The target is Mini-ribonuclease 3 from Oscillospiraceae, possibly a single domain of it. The site was a largely helical surface that mixed nonpolar side chains with glutamines and basic residues.

Target sequence: MTTGGTVTLEIENITNAKQMSPLTLAFLGDAVFELMVRERLIQKGNAPVNKLHKQAVKMVCAAAQAQAVQVLMPFLTEEEAAVYKRGRNTHNNVPKNADPAEYRAATGLETLFGFLHVKGDTNRVRELFEAICNHMQD

Starting binder, 71 residues: QPEPFSEQDLENFFEDVYLETGGFKYQVKGYIKKYGNDLEKIKELAKEAFKEMMKRIRKSFEELLAKIEAQ

This is the structural model for those sequences.
């Protein structure tokens, strides 16, 4: 019961992150990155919820995520850079009011965070997020 | 049957250069903040960061050339 089902599902999910589509990984990575942002905002102390929403939007928008990628480039492994590029280069419908280069970079960042999360590499996710915060100010 | 060379391939290369040079800038700013007036330390770290940046840009350029050659 616990050994057969749980272990099999965890091994399959972890070992096949490279085979997941970049858009599926970005779908997950959007949530992973937002969680990191929201956790950080709460750690700064209490604030009204509408202020927290506004601050979160500033950090998760495509322009902010594109800048975050610049910060991360020197710290990425070859594998991580390749995952980022797969997400950036995936064909996607860019919203009319969005900068295509920023939207593509944001998708790449989310793909990377989703990939690391599926692999269970939560320490690496936090390391990369901390690098973004230390080198980038809202 | 390789993908045809396109302007998007060229744009992807310039996006790589933009991201790499931005990352280098953030690295050197961090060294300045961390090491202050230790100019020799900052110089040595910046030299190594520049070398690694150029290695990654060169790799990206070689990938672009490989796509041109596959035409």
């Amino acid at each position: 019961m616990t050994t057969g089902g749980t272990v099999t599902l965890e091994i399959e999910n972890i070992t096949n992150a490279k085979q997941m589509s970049p858009l599926t990984l970005a779908f997950l990575g959007d949530a992973v990155f937002e969680l990191m942002v929201r956790e950080r905002l709460i750690q700064k102390g209490n604030a009204p919820v509408n202020k927290l929403h506004k601050q979160a939007v500033k950090m998760v928008c495509a322009a902010a995520q594109a800048q975050a990628v610049q910060v991360l480039m020197p710290f990425l492994t070859e594998e991580e850079a390749a995952v980022y590029k797969r997400g950036r280069n995936t064909h996607n419908n860019v919203p009319k009011n969005a900068d295509p280069a920023e939207y593509r970079a944001a998708t790449g960042l989310e793909t990377l965070f989703g990939f690391l999360h599926v692999k269970g590499d939560t320490n690496r996710v936090r390391e990369l997020f901390e690098a973004i915060c230390n080198h980038m100010q809202d | 049957q390789p993908e045809p060379f396109s302007e998007q391939d060229l744009e992807n290369f310039f996006e790589d250069v933009y991201l790499e040079t931005g990352g280098f800038k953030y690295q050197v700013k961090g060294y300045i903040k961390k090491y202050g007036n230790d100019l020799e330390k900052i110089k040595e770290l910046a030299k190594e960061a520049f070398k690694e940046m150029m290695k990654r840009i060169r790799k990206s350029f070689e990938e672009l050339l490989a796509k041109i050659e596959a035409q």

All structures and binding changes here were computed from modelled interfaces, and none was measured.

The binder lay against the site mainly through its first helix. Its N12, E15 and D16 met the target's basic patch of K85, R88 and R104. Binder L19 nestled against target V69, Q70, M73 and Y84, while Y18, G23, Y26 and Q27 covered the stretch from target Q67 to P74. Each trial mutated the parent, the best design up to that point.

The first trial, E63P, gave a binder predicted to grip the target about as tightly as the starting design. On the second helix, E63 had only grazed target K85, and proline made no lasting contact. Proline can disrupt a helix, but this position apparently mattered little to the interface. The parent was kept.

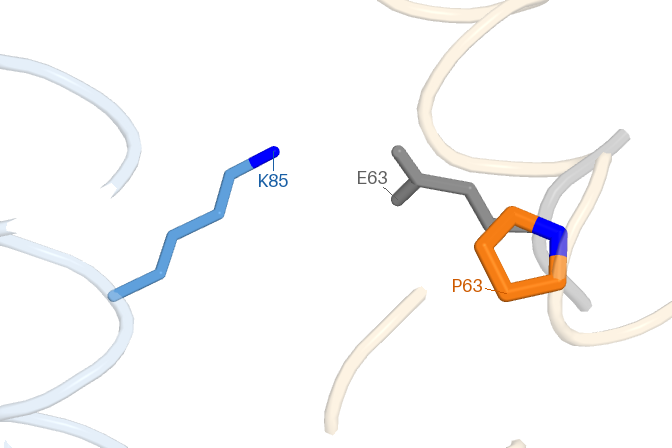
E63P near target K85, with the old side chain in gray, the new one in orange and target residues in blue. These views use one predicted model apiece and draw its polar contacts as dashes; only those that persist from model to model count as bonds in the text.

With N12Y and E20Y together, predicted binding improved greatly. Binder position 12 traded a hydrogen bond to target R104 for a ring resting on N89 and a hydrogen bond to that residue's backbone. E20 had hardly reached target M73, whereas Y20 lay against it and hydrogen-bonded to K85. Binder E15 also settled against target R88 and A101, although the salt bridge from binder K59 to target E78 was lost. The rings probably added buried surface, but the trial could not divide the credit. Both mutations were carried forward.

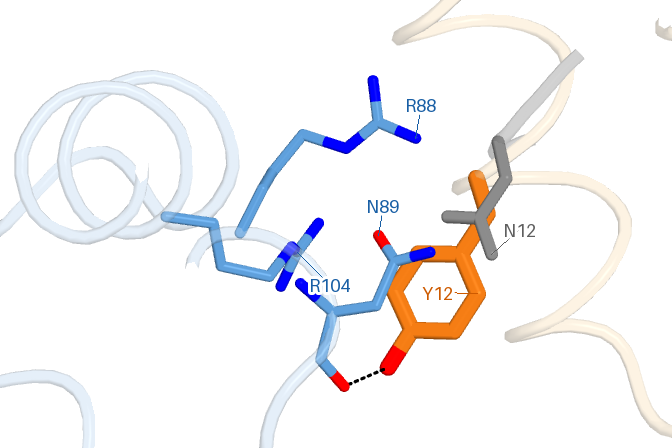
N12Y with target R88, N89 and R104.

Applied to this new parent, Y12D was predicted to be detrimental. Aspartate formed a salt bridge with target R104 but gave up the contacts with N89, and binder E15 shifted from target A101 toward R104. An exposed charge pair seemed a poor exchange for the ring, so Y12 stayed.

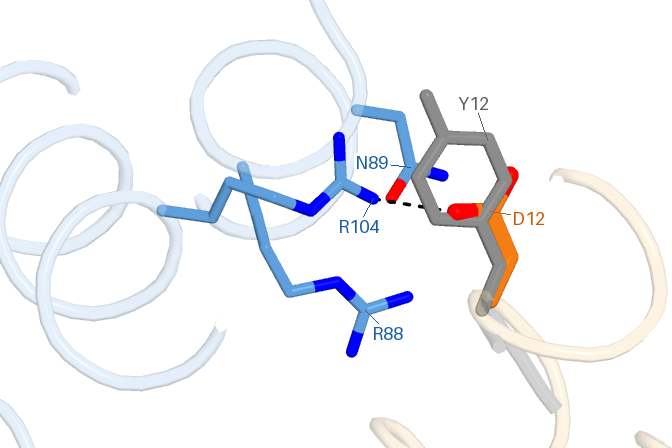
Y12D with target R88, N89 and R104.

The next mutation, Q27D, left the modelled hold on the target far looser. Binder Q27 had rested on target P74, and the variant could not be placed reliably. A shorter, charged side chain may have been ill suited to covering a nonpolar proline ring. The mutation was dropped.

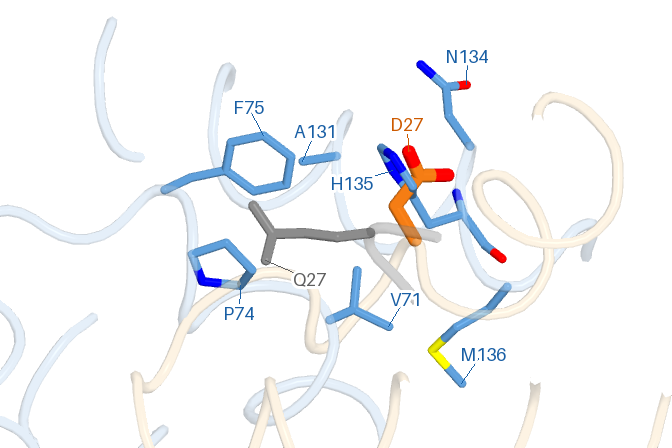
Q27D laid onto the parent's pose, with target V71, P74, F75 and H135 among the residues drawn.

With D16N and K33M, computed binding came out much weaker than for the parent, and no dependable binding mode emerged. Binder D16 had formed salt bridges with target K85 and R88, while K33 had no stable contact at this stage. Losing the acid was the likelier cause, though the mutations were not separated. Neither was retained.

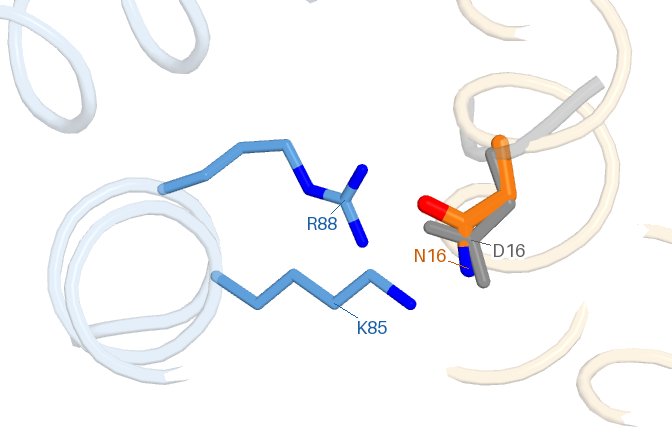
D16N laid onto the parent's pose, beside target K85 and R88.

Given Y26R, the variant was expected to fall far short of the parent. Binder Y26 had hydrogen-bonded to target Q67 and lain across Q67, Q70 and V71. With arginine, the binder's position became uncertain. A flexible, charged chain presumably could not reproduce the fit of the flat phenol group, and tyrosine remained.

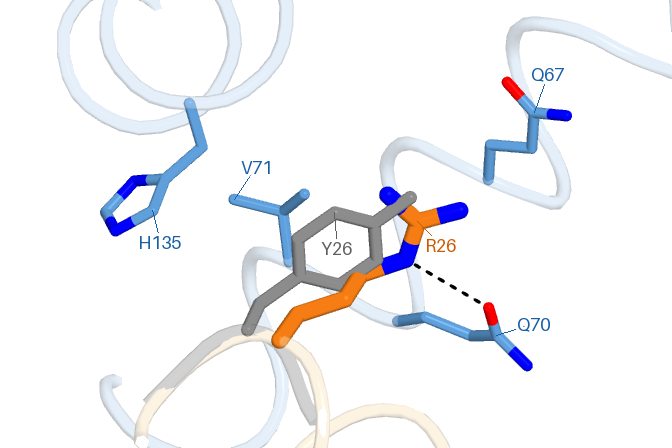
Y26R with target Q67, Q70, V71 and H135.

The Y20R form of the binder was predicted to grip less tightly. Arginine still leaned on target M73, but it put a positive charge beside K85, where tyrosine had made a hydrogen bond. Binder D16 also lost its salt bridge to target R88. Charge repulsion plausibly outweighed gains elsewhere, including the restored bridge from binder K59 to target E78. Y20 was kept.

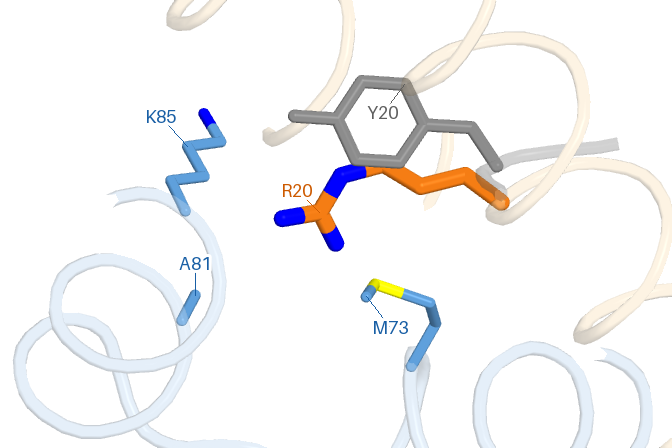
Y20R with target M73, A81 and K85.

With G30D, modelled binding improved. Farther along the binder's first helix, glycine had made no consistent contact, whereas aspartate sat against target H135 and hydrogen-bonded to it. A carboxylate is a good partner for histidine, and replacing glycine may also have steadied the helix. This variant became the parent.

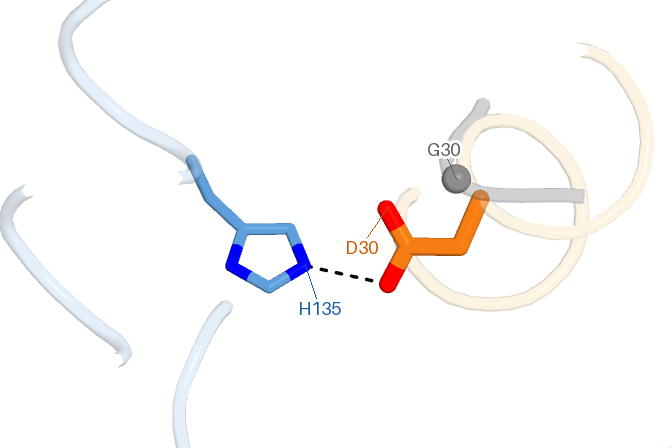
G30D beside target H135.

D16K was predicted to be severely detrimental. It replaced the binder's acidic partner for target K85 and R88 with another positive charge, and the complex no longer had a trustworthy arrangement. Together with the earlier variant containing D16N, this suggested that the position needed its negative charge. D16 stayed.

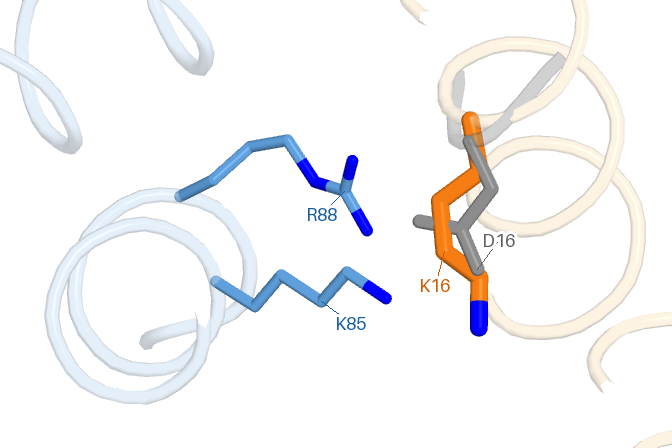
D16K laid onto the parent's pose, beside target K85 and R88.

The mutation K33F made the computed hold looser. In this parent, binder K33 formed a salt bridge with D138, the last residue of the target chain. Phenylalanine found no regular partner, so it apparently removed a useful charge pair and offered nothing in return. Lysine was retained.

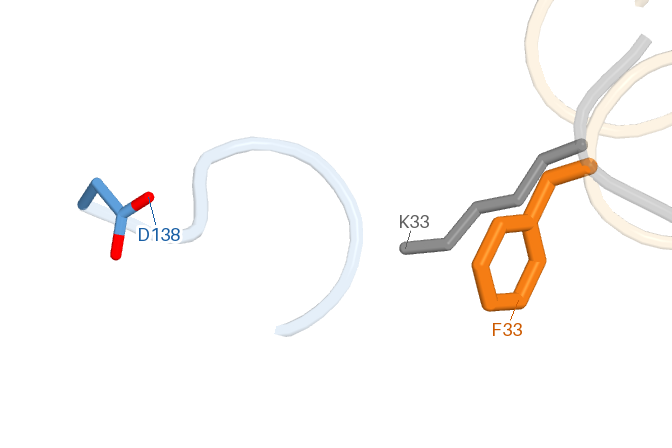
K33F near target D138.

With D30Y, predicted binding came out weaker than for the parent. Tyrosine still touched target H135 but lacked aspartate's hydrogen bond. Binder Y18 also lost a hydrogen bond to target Q70, and binder E15 lost contact with target A101. The short polar group seemed to suit this spot better than a bulky ring, and D30 remained.

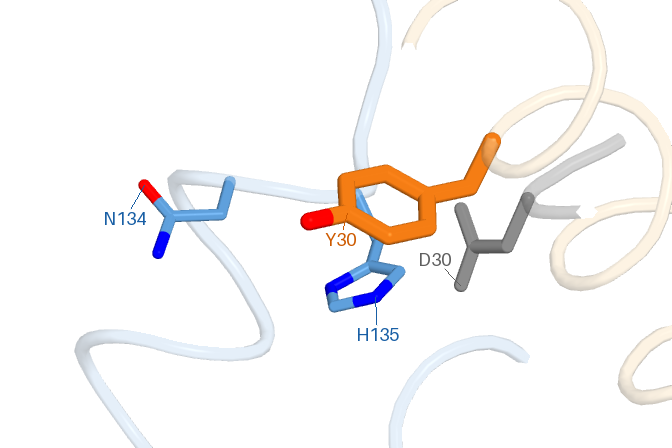
D30Y with target N134 and H135.

Given Y26F, the binder was expected to fall well below the parent, and its placement on the target was doubtful. The mutation removed only the hydroxyl, leaving a ring that could in principle still cover target Q70 and V71. That pointed to the hydrogen bond with target Q67 as an important anchor. The parent stood.

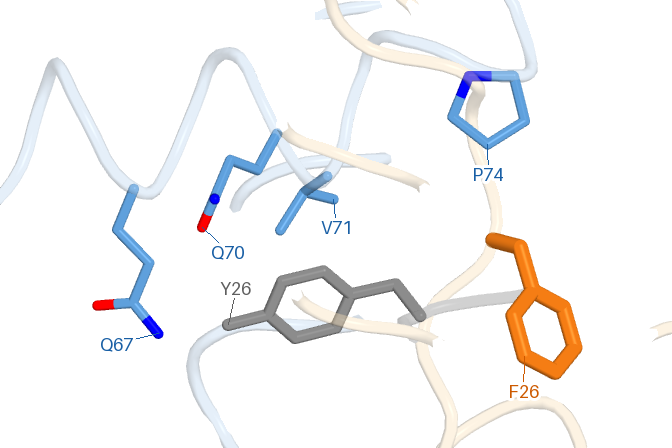
Y26F laid onto the parent's pose, with target Q67, Q70, V71 and P74.

The Y12F form was predicted to grip about as tightly as the parent. Phenylalanine lost the hydrogen bond to the backbone of target N89 but still rested against that residue. Read alongside Y12D, this implied that the ring mattered here and the hydroxyl was dispensable. With no clear gain, tyrosine stayed.

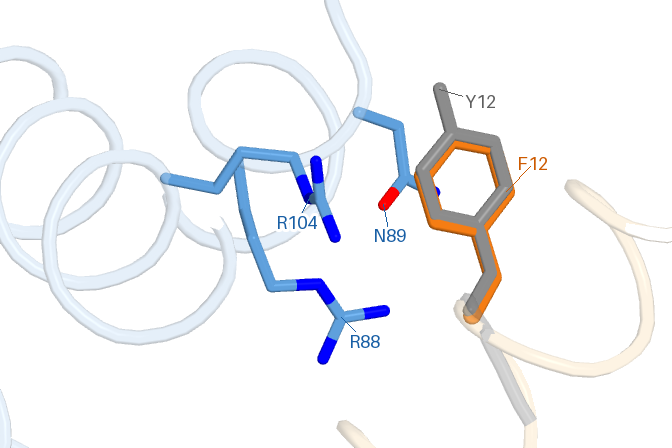
Y12F with target R88, N89 and R104.

With E15D, computed binding improved. The shorter acid kept its salt bridges to target R88 and R104 and its close contact with R88, while letting go of A101. Binder E11 gained a salt bridge to R104, and binder Y18 a hydrogen bond to the backbone of target Q67. The shorter side chain may have let the helix seat more favorably. E15D was carried forward.

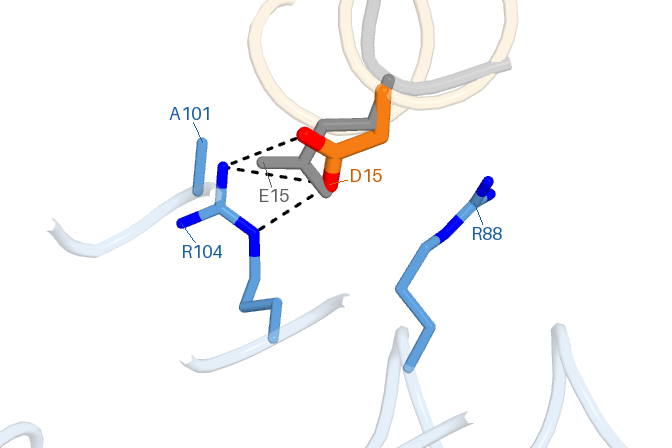
E15D with target R88, A101 and R104.

Applied together, G23E and R56H were predicted to be strongly detrimental. Binder G23 had skimmed target Q70, M73 and P74, and glutamate now pressed on M73 and P74. On the second helix, histidine lost R56's faint contact with M73. Binder Y20 came off M73, D15 lost its bridge to target R88, and Y18 lost its bond to the Q67 backbone. Crowding at position 23 was a plausible cause, but R56H could not be excluded. Both were discarded.

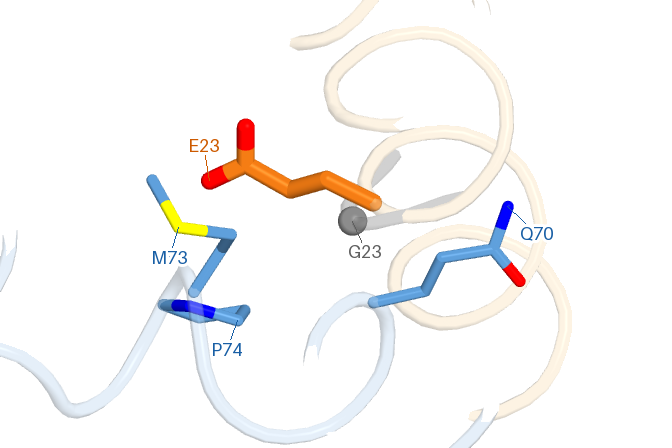
G23E with target Q70, M73 and P74.

The pairing of E11P and Y26L left the predicted hold far looser, with no reliable model of the complex. Proline removed the acid that had bridged to target R104 and may have distorted the helix. Leucine had neither a ring to cover target Q70 and V71 nor a hydroxyl for Q67. The outcome matched the other replacements of Y26, although either mutation could have contributed. Neither was kept.

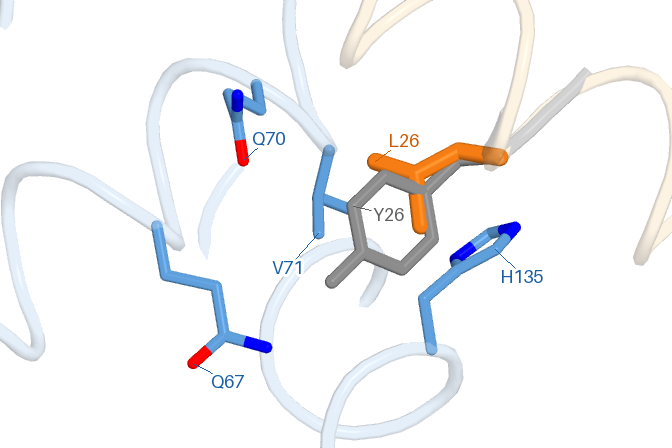
Y26L laid onto the parent's pose, with target Q67, Q70, V71 and H135.

The best design overall carried N12Y, E15D, E20Y and G30D. It was predicted to bind far better than the start, and its interface was modelled with confidence.

Final binder: QPEPFSEQDLEYFFDDVYLYTGGFKYQVKDYIKKYGNDLEKIKELAKEAFKEMMKRIRKSFEELLAKIEAQ

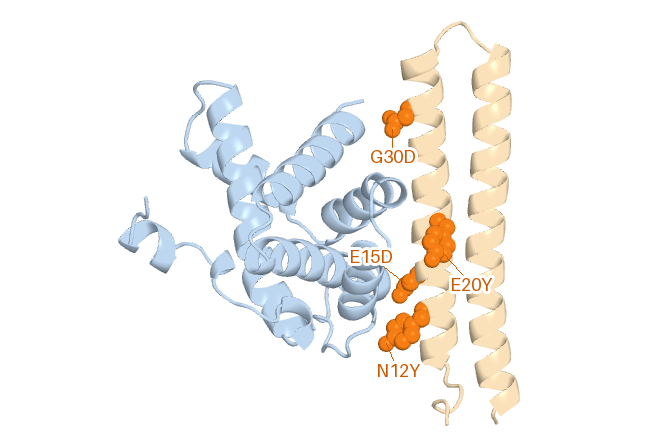
The final complex, with the target in pale blue, the binder in pale orange and the side chains that differ from the start as orange spheres.

For this target, the predictions favored a single binding helix with acids facing the basic patch: binder D16 for target K85 and R88, and D15, in preference to glutamate, for R88 and R104, with E11 alongside. They favored tyrosine or phenylalanine at binder position 12 against target N89, and tyrosine at 20 against M73 and K85. Binder Y18 and L19 occupied the middle of the site, though neither was varied. Beyond them, the preferred residues were tyrosine at 26, with its hydroxyl for target Q67, glutamine at 27 over P74, aspartate at 30 for H135 and lysine at 33 for D138. The predictions argued against positive charge at binder positions 16 and 20, aspartate at 12 or 27, the tested aromatic replacements at 30 and 33, every substitution tried at 26 and, less certainly, a large side chain at 23.